Antibody Fv variants against a DUF967 domain protein

Target, a DUF967 domain protein from Agaricineae (residues cited without a prefix): MSAFPPIEVLAKEPQTLVFQSFTADSAWILGGILRQLSLEHPQPVAIRITHANGQVLFSTYTRPGTNPDSESWIARKTASVFRWGTSTLHLGQKLREKGHKGDRLSETMVIDDSKYACHGGGFPIKVQGVEGVVAVAVISGLAQTEDHAIVVEGIKKYLREVEKREI

Starting Fv and first reference (heavy chain H: and light chain L:, each numbered sequentially): VH: QVQLQQSGAELMKPGASVKISCKATGYPFKNSITEWVKQRPGHGLEWIGEINHLKDKTHYNEKFKGKATFTADKSSNTAYMQLSSLTSEDSAVYYCARTDLTTVPGMGYWGQGTSVTVSS VL: DIKMTQSPSSMYASLGERVTITCKASQDVYKDLNWFQQKPGKSPKTLIYRASRLKDGVPSRFSGSGSGQDYSLTISSLEYEDMGIYYCLQYYTLPLTFGSGTKLEIK

Folding the sequences together gives this model.
């Protein structure tokens, strides 16, 4: 069983993994990178990139054998990232650090758990000089630590290869 | 299917400049990178640099700064490399290769090569 | 710069033999490693990408493995057409760097 990343690492990731710009072309490239990384796993993986205005900029399932529950996970992870501005794994780890199970935000909040998630795989796309979350990338279908690792690795690869950042 | 067609062999005098073309056919890909590679006879492969067609940005191996210059014409899907101040050390086969991060990254497709011979 | 150390520099092998070629990076390249085959007088051909992904059209007798700094290319049963020089490439960070190559000759 993979250990959860330290909370301080999770807190810093959205602040360090910041894009210089993010367009529909950026989403196509990032989505393709995420797909390539996800295909290293035999399980089907859902991938979605959603703009703050609600436009779906990228969406795919990597293999046959998914079901509609994937859409619920995607929607809930997306909503959480837009609302709290951090990764969904970070949200779950904040609960665990306080001694909670870390499976539902209602463990500490008055909130509708059917609309939000704190399972890893959701990550904010932030752009230099732009306030707020511009888009959300979601990986869903593996263990939550693996979903998170894929989305972070994919963003790092995009930033290194396309933006030539040292990350 | 993507194919890369390079310009023909060049016989050059020392001190001259040469411009090698690399035309992509099949699909025009604004979201790709053209890599340039040098291979001297009996030697391995050496990365010269690249041009990112999405960002219109170039990056050069330090060894080739001042020697190689990259340009592109997106309307014709053609990338170019110019080699300046040619010497016998520049005699080699030069390849273009394509990196597409969404399909086959890391020089997934290669041109046929362009032989440049610099004679005294 | 990441140095790619490729072994062996050359080798002889018999038809049907299992062949393994290795490539060691001077630092972690996070599976951003490809394998190429170059036959005499031809341009390089991409065989494996992302350390282990077989490119479409490449025979299934080729496989790649590894992570971190250590990678290998395996030919499960050598055929005549496999003769040539094999190169690895890291594309994790600039400058992109190749291994020095492995010349594979068939008896």
């Amino acid at each position: 069983m993979s250990a959860f990343p330290p909370i301080e690492v999770l807190a810093k990731e959205p602040q360090t993994l910041v894009f210089q710009s993010f367009t529909a072309d950026s989403a196509w490239i990032l989505g393709g990178i995420l797909r390539q990384l996800s295909l290293e796993h035999p399980q089907p993986v859902a991938i979605r990139i959603t703009h703050a205005n609600g436009q779906v900029l990228f969406s795919t399932y990597t293999r046959p054998g998914t079901n509609p529950d994937s859409e619920s996970w995607i929607a809930r992870k997306t909503a959480s990232v837009f609302r709290w501005g951090t990764s969904t794994l970070h949200l779950g780890q904040k609960l665990r650090e306080k001694g909670h199970k870390g499976d539902r935000l209602s463990e500490t909040m008055v909130i509708d758990d059917s609309k939000y998630a704190c399972h890893g795989g959701g990550f904010p796309i932030k752009v230099q000089g732009v306030e707020g979350v511009v888009a959300v990338a979601v990986i869903s279908g593996l263990a939550q630590t693996e979903d998170h690792a894929i989305v972070v690795e994919g963003i790092k690869k995009y930033l290194r290869e396309v933006e030539k950042r040292e990350i | 299917q993507v194919q890369l067609q390079q310009s023909g062999a060049e016989l050059m005098k020392p001190g001259a400049s040469v411009k090698i073309s690399c035309k992509a056919t099949g699909y025009p890909f604004k979201n790709s990178i053209t890599e340039w590679v040098k291979q001297r006879p009996g030697h391995g492969l050496e990365w010269i640099g690249e041009i990112n067609h999405l960002k219109d940005k170039t990056h050069y191996n330090e060894k080739f700064k001042g020697k190689a210059t990259f340009t592109a014409d997106k309307s014709s899907n053609t990338a170019y490399m110019q080699l300046s101040s040619l010497t016998s050390e520049d005699s080699a086969v030069y390849y273009c290769a394509r990196t597409d991060l969404t399909t086959v990254p890391g020089m997934g497709y290669w041109g046929q090569g362009t032989s440049v011979t610099v004679s005294s | 710069d990441i140095k790619m150390t490729q072994s062996p520099s050359s080798m002889y092998a018999s038809l049907g033999e299992r062949v393994t070629i290795t490539c060691k990076a001077s630092q972690d390249v996070y599976k951003d490693l490809n394998w190429f085959q170059q036959k005499p007088g031809k341009s390089p051909k991409t065989l494996i990408y992302r350390a282990s992904r077989l490119k479409d059209g490449v025979p299934s007798r080729f496989s790649g493995s590894g992570s971190g700094q250590d990678y290998s290319l395996t030919i499960s049963s050598l055929e005549y057409e496999d003769m040539g020089i094999y190169y690895c490439l890291q594309y994790y960070t600039l400058p992109l760097t190749f291994g020095s190559g492995t010349k594979l000759e068939i008896k």

All structures and binding changes described here are computed predictions, not measurements.

(1) H:L101I + L:L94H is predicted to be a far weaker binder than the reference. H:Leu101 normally rests against Ile29, Ile33 and Glu161, and L:Leu94 against Lys164. Altered branching or a polar ring may spoil this packing, but the variant cannot be placed reliably on the target.

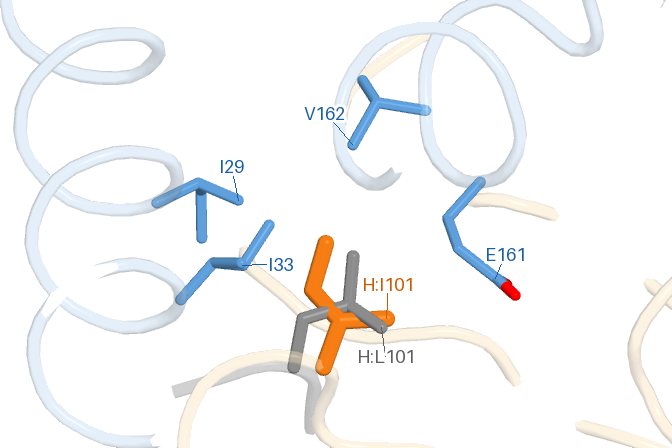
H:L101I near Ile29, Ile33, Glu161 and Val162, with the old side chain gray, the new one orange and target residues blue. Throughout, dashed lines are the polar contacts of just the one model drawn; the text goes by what most predictions agree on, which may be fewer bonds.

(2) Incorporating H:I33K + L:Y92R is expected to boost affinity greatly. H:Ile33 only grazes Glu161, whereas lysine packs against it and forms a salt bridge. L:Arg92 trades the tyrosine's packing on Arg160 for a salt bridge to Glu153. The new ion pairs together appear to outweigh the arginine's closeness to the positive Lys157 and Arg160. This variant becomes the reference.

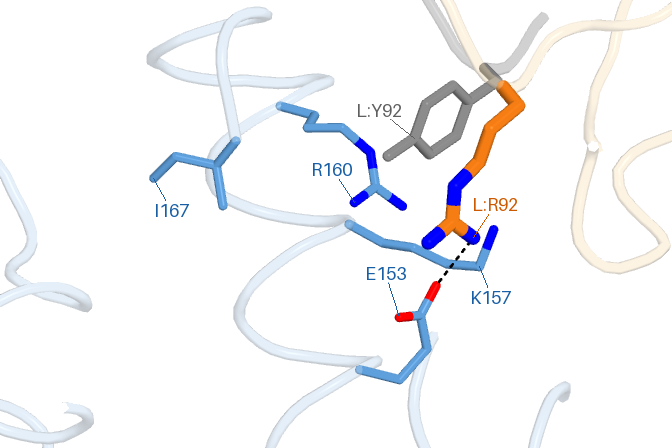
L:Y92R with Glu153, Lys157, Arg160 and Ile167.

(3) The H:N31L + H:G106A variant is modelled to engage the target less strongly than the reference. Leucine covers Asp25, Trp28 and Ile29 more fully than asparagine, while H:106 makes no lasting contact in either form. The cost may lie in the third heavy-chain loop, where H:Leu101 loses its packing against Glu161 and H:Thr102 against Gly32.

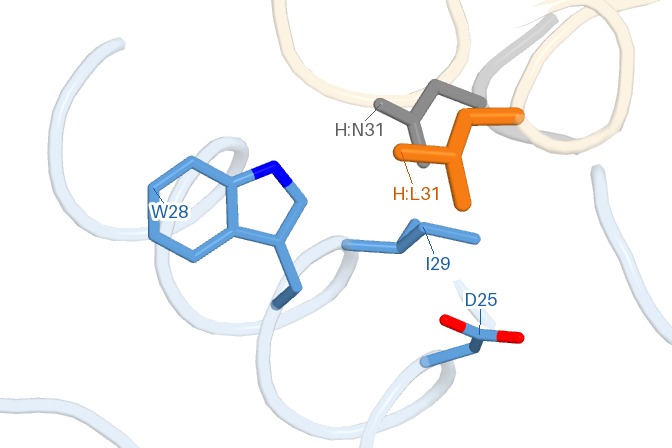
H:N31L with Asp25, Trp28 and Ile29.

(4) For L:R53H + L:L96F, the computed outcome is negative for binding. L:Arg53 hydrogen-bonds to both the side chain and backbone of Gln36. Histidine, probably too short to do so, merely brushes Leu39 and Glu40. Neither residue at L:96 holds a target contact, though an indirect effect is possible.

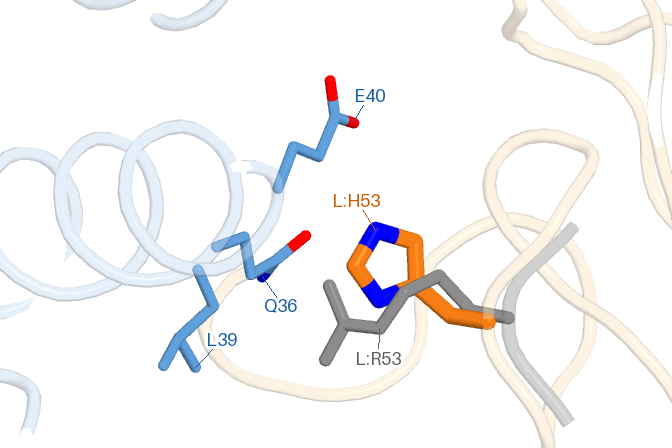
L:R53H with Gln36, Leu39 and Glu40.

(5) With H:N31Y + H:T103S, the predicted interaction benefits. Where asparagine hardly reaches the surface, H:Tyr31 lies against Asp25, Trp28 and Ile29 and hydrogen-bonds to Asp25. A ring bearing a hydroxyl plausibly suits this hydrophobic patch with an acidic edge. H:103 only skims Gln36 before and after, but its contribution is not separated. Both edits enter the reference.

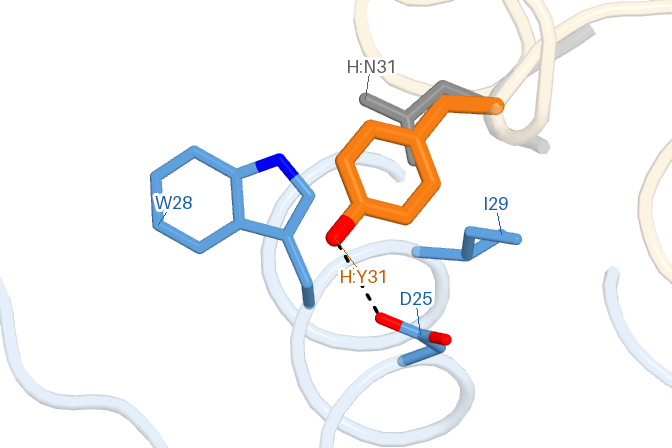
H:N31Y with Asp25, Trp28 and Ile29.

(6) H:K33R + H:K55Y is predicted to be a much weaker binder than the reference. H:Arg33 preserves the salt bridge to Glu161. H:Tyr55 keeps the contacts with Ser21 and Val162 and adds a hydrogen bond to Tyr158, but forfeits the bridge to Glu163. The Fv shifts and L:Asp32 parts from Lys157, suggesting that the new bonds come at a wider cost.

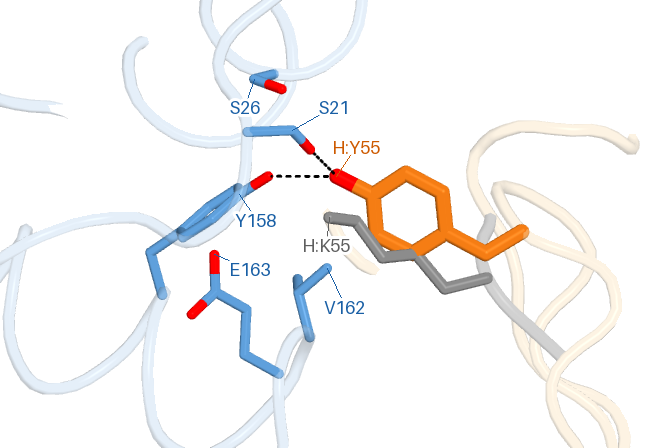
H:K55Y with Ser21, Tyr158, Val162 and Glu163.

(7) Incorporating H:S103T + L:R92Y is expected to reduce affinity. Both edits restore starting residues, and H:103 stays at the margin of Gln36. L:Tyr92 packs against and hydrogen-bonds to Arg160 but cannot replace the salt bridge to Glu153. That loss, with the opening of the H:Lys55 bridge to Glu163, may explain the decline.

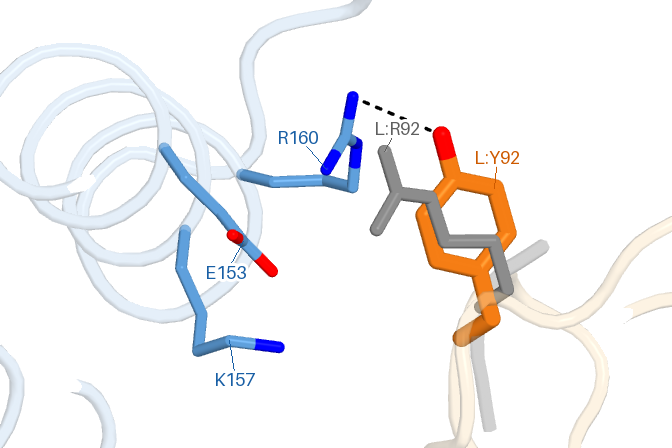
L:R92Y with Glu153, Lys157 and Arg160.

(8) The H:Y31F + L:R92E variant is modelled to bind less strongly than the reference. Phenylalanine retains the ring's packing but lacks the hydroxyl that bonds to Asp25. Reversing the charge at L:92 replaces the bridge to Glu153 with one to Arg160. Either change could be responsible.

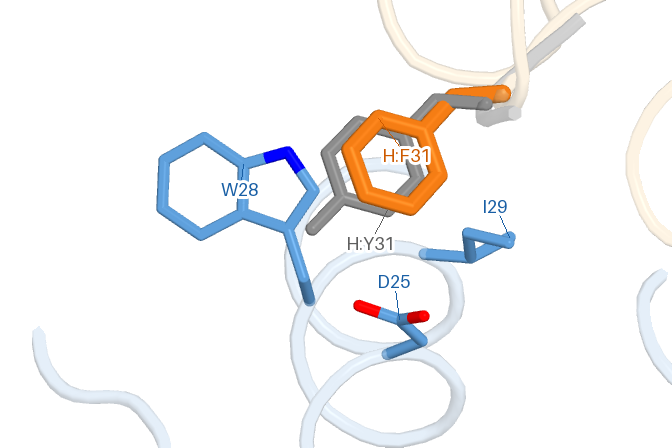
H:Y31F with Asp25, Trp28 and Ile29.

(9) For L:D32V + L:R92M, the computed outcome is strongly negative. The edits remove salt bridges to Lys157 and Glu153, respectively. In a shifted pose, valine meets Arg160 and Glu161, methionine lies along Arg160 and Lys164 to Glu166, and H:Lys33 loses its bridge to Glu161. Nonpolar packing seems a poor substitute for ion pairs along this charged helix.

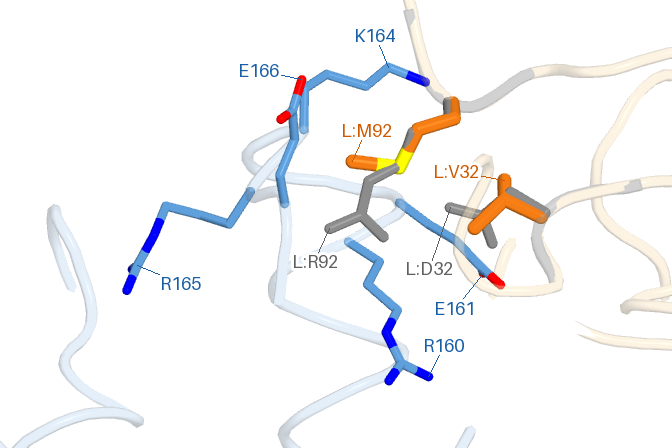
L:D32V + L:R92M near Arg160, Glu161 and Lys164 to Glu166, with the old binder laid onto the new pose.

(10) With H:Y31F + L:R92M, the predicted interaction suffers. H:Phe31 again packs without bonding to Asp25, and L:Met92 gives up Glu153, making only a backbone hydrogen bond to Arg160. L:Arg50 picks up a salt bridge to Glu153, apparently without compensating in full.

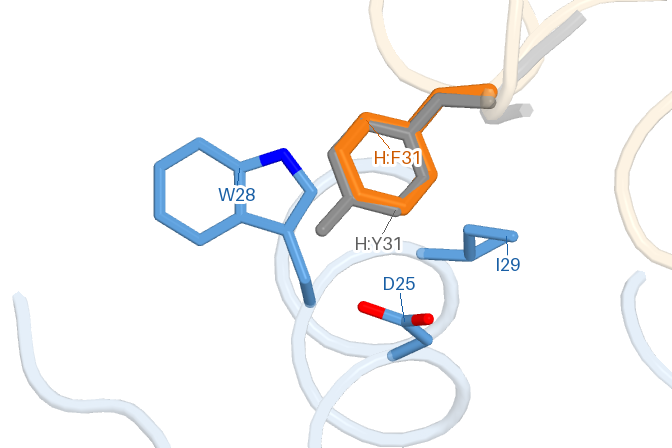
H:Y31F beside Asp25, Trp28 and Ile29.

(11) H:T102M + L:R50Y is predicted to be a far weaker binder than the reference. Methionine touches Trp28, Ile29 and Gly32, as threonine does. L:Tyr50 exchanges the salt bridge to Glu40 for packing against Leu37 and Glu40. L:Arg53 also loses its bonds to Gln36, and H:Lys55 its bridge to Glu163, so lost polar contacts are a likely cause.

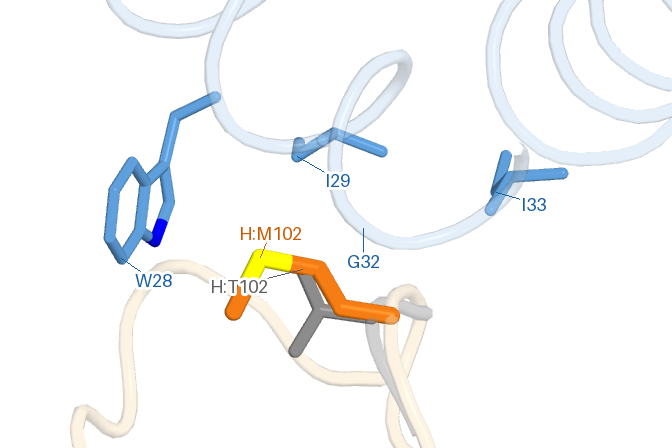
H:T102M with Trp28, Ile29, Gly32 and Ile33.

(12) Incorporating H:Y31W + L:D32G is expected to reduce affinity sharply. Tryptophan is bulkier than tyrosine and lacks its hydroxyl for Asp25, while glycine removes the carboxylate that pairs with Lys157. No dependable binding geometry emerges, so the new contacts are unknown.

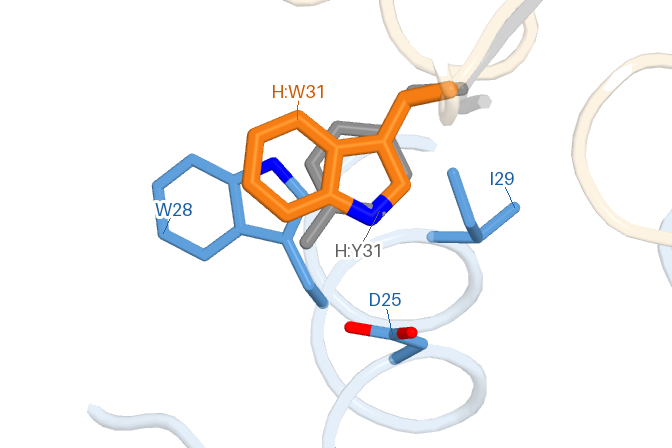
H:Y31W with Asp25, Trp28 and Ile29.

(13) The H:Y31M + H:T102W variant is modelled to engage the target far less strongly than the reference. Methionine offers neither the ring nor the hydroxyl of H:Tyr31, and tryptophan may crowd the helix where H:Thr102 approaches Gly32. This remains conjecture because the variant's placement is uncertain.

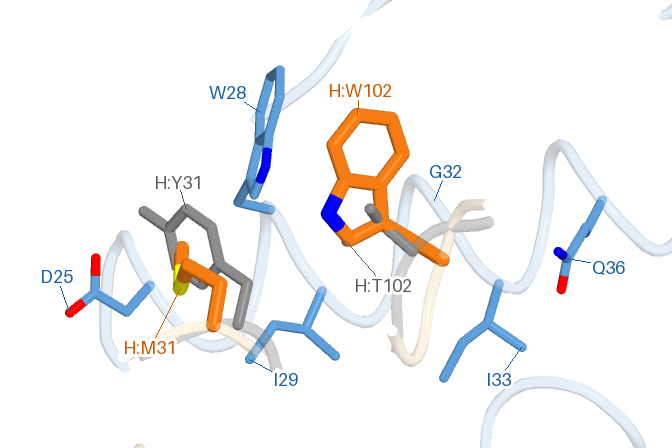
H:Y31M + H:T102W with Asp25, Trp28, Ile29, Gly32, Ile33 and Gln36.

(14) For H:K55N + H:T102F, the computed outcome is strongly negative. H:Asn55 bonds to the backbone of Val162 but surrenders the lysine's links to Ser21 and Glu163. H:Phe102 meets the same residues as threonine. Its extra bulk may disturb the neighboring surface, where L:Arg53 loses a hydrogen bond to Gln36.

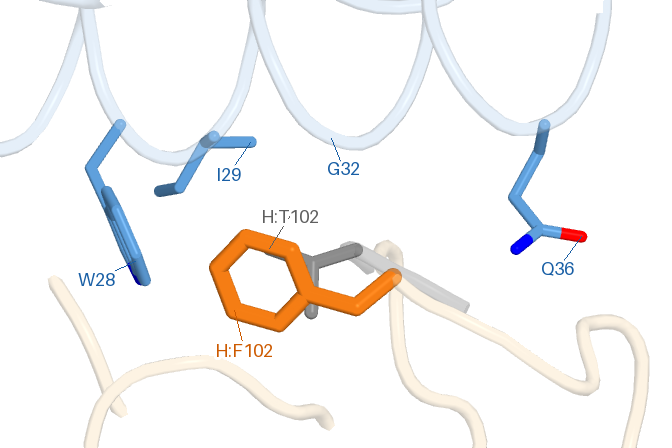
H:T102F with Trp28, Ile29, Gly32 and Gln36.

(15) With L:R53K + L:R92Y, the predicted interaction suffers. L:Lys53 maintains the bonds to Gln36 and adds a salt bridge to Glu40. L:Tyr92 still leans on Arg160 but loses Glu153, which passes to L:Arg50. The contacts point toward L:92 as the source, without isolating it.

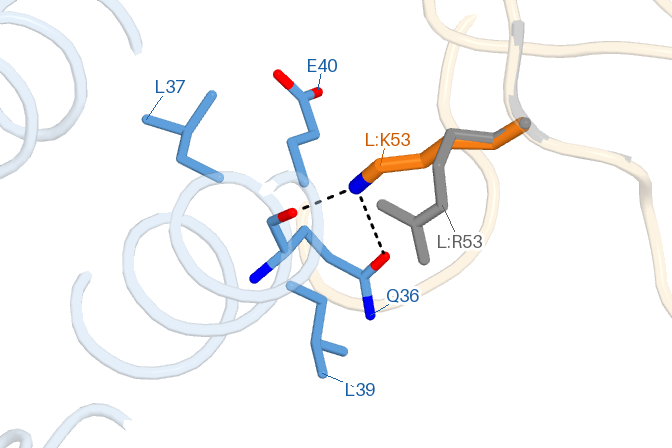
L:R53K with Gln36, Leu37, Leu39 and Glu40.

(16) H:P105G + L:L96Y is predicted to be a stronger binder than the reference. Neither original residue contacts the target consistently; nor does the glycine, and the tyrosine just reaches Glu161. The gain may be indirect, with a more flexible loop settling differently. H:Val104 now packs against Gln36, H:Thr102 forms a backbone-to-backbone hydrogen bond with Ile33, and H:Lys57 bonds to Gln20, although L:Asp32 loses its bridge to Lys157. This variant becomes the reference.

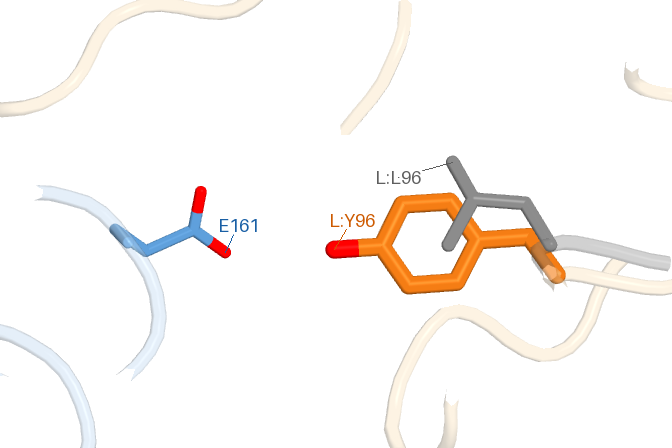
L:L96Y with Glu161.

(17) Incorporating L:Y49T + L:R92Q is expected to reduce affinity greatly. The framework edit at L:49 removes a glancing contact with Gln36. Neutral L:Gln92 loses the salt bridge to Glu153 and scarcely meets Arg160. The lost ion pair probably contributes, though the framework tyrosine may also support the neighboring loops.

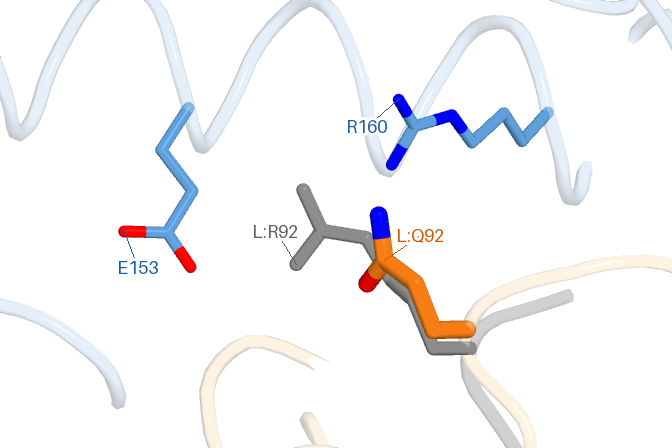
L:R92Q with Glu153 and Arg160.

The best design is variant 16, predicted to bind far better than the start and modelled with a confident interface. It carries H:N31Y + H:I33K + H:T103S + H:P105G + L:Y92R + L:L96Y.

Final sequence: VH: QVQLQQSGAELMKPGASVKISCKATGYPFKYSKTEWVKQRPGHGLEWIGEINHLKDKTHYNEKFKGKATFTADKSSNTAYMQLSSLTSEDSAVYYCARTDLTSVGGMGYWGQGTSVTVSS VL: DIKMTQSPSSMYASLGERVTITCKASQDVYKDLNWFQQKPGKSPKTLIYRASRLKDGVPSRFSGSGSGQDYSLTISSLEYEDMGIYYCLQYRTLPYTFGSGTKLEIK

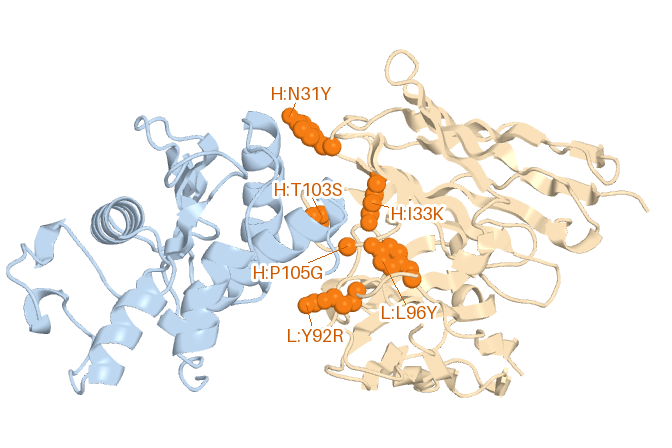
The final complex, with the target pale blue, the binder pale orange and side chains that differ from the start as orange spheres.

The predictions favor a binder that meets this target's acidic residues with long, positive side chains: H:Lys30 at Asp25, H:Lys33 at Glu161, H:Lys55 at Glu163, L:Arg92 at Glu153, and L:Arg50 and L:Arg53 at Glu40, with L:Arg53 also bonding to Gln36. H:Glu50 supplies the opposite charge for Lys164, and H:Asn52 holds the backbone of Glu161 and Val162. Around Trp28 and Ile29, they favor a ring with a hydroxyl at H:31, leucines at H:54 and H:101, and a compact threonine at H:102. Behind the interface, H:Gly105 with L:Tyr96 is preferred, accompanying the packing of H:Val104 against Gln36, Leu37 and Lys157.

The predictions disfavor variants that enlarge H:102, replace H:Tyr31, or remove the charge at H:55, L:32, L:50, L:53 or L:92, even when new packing appears. Because every variant combines two edits, these preferences are firmer for the pairs than for any single residue.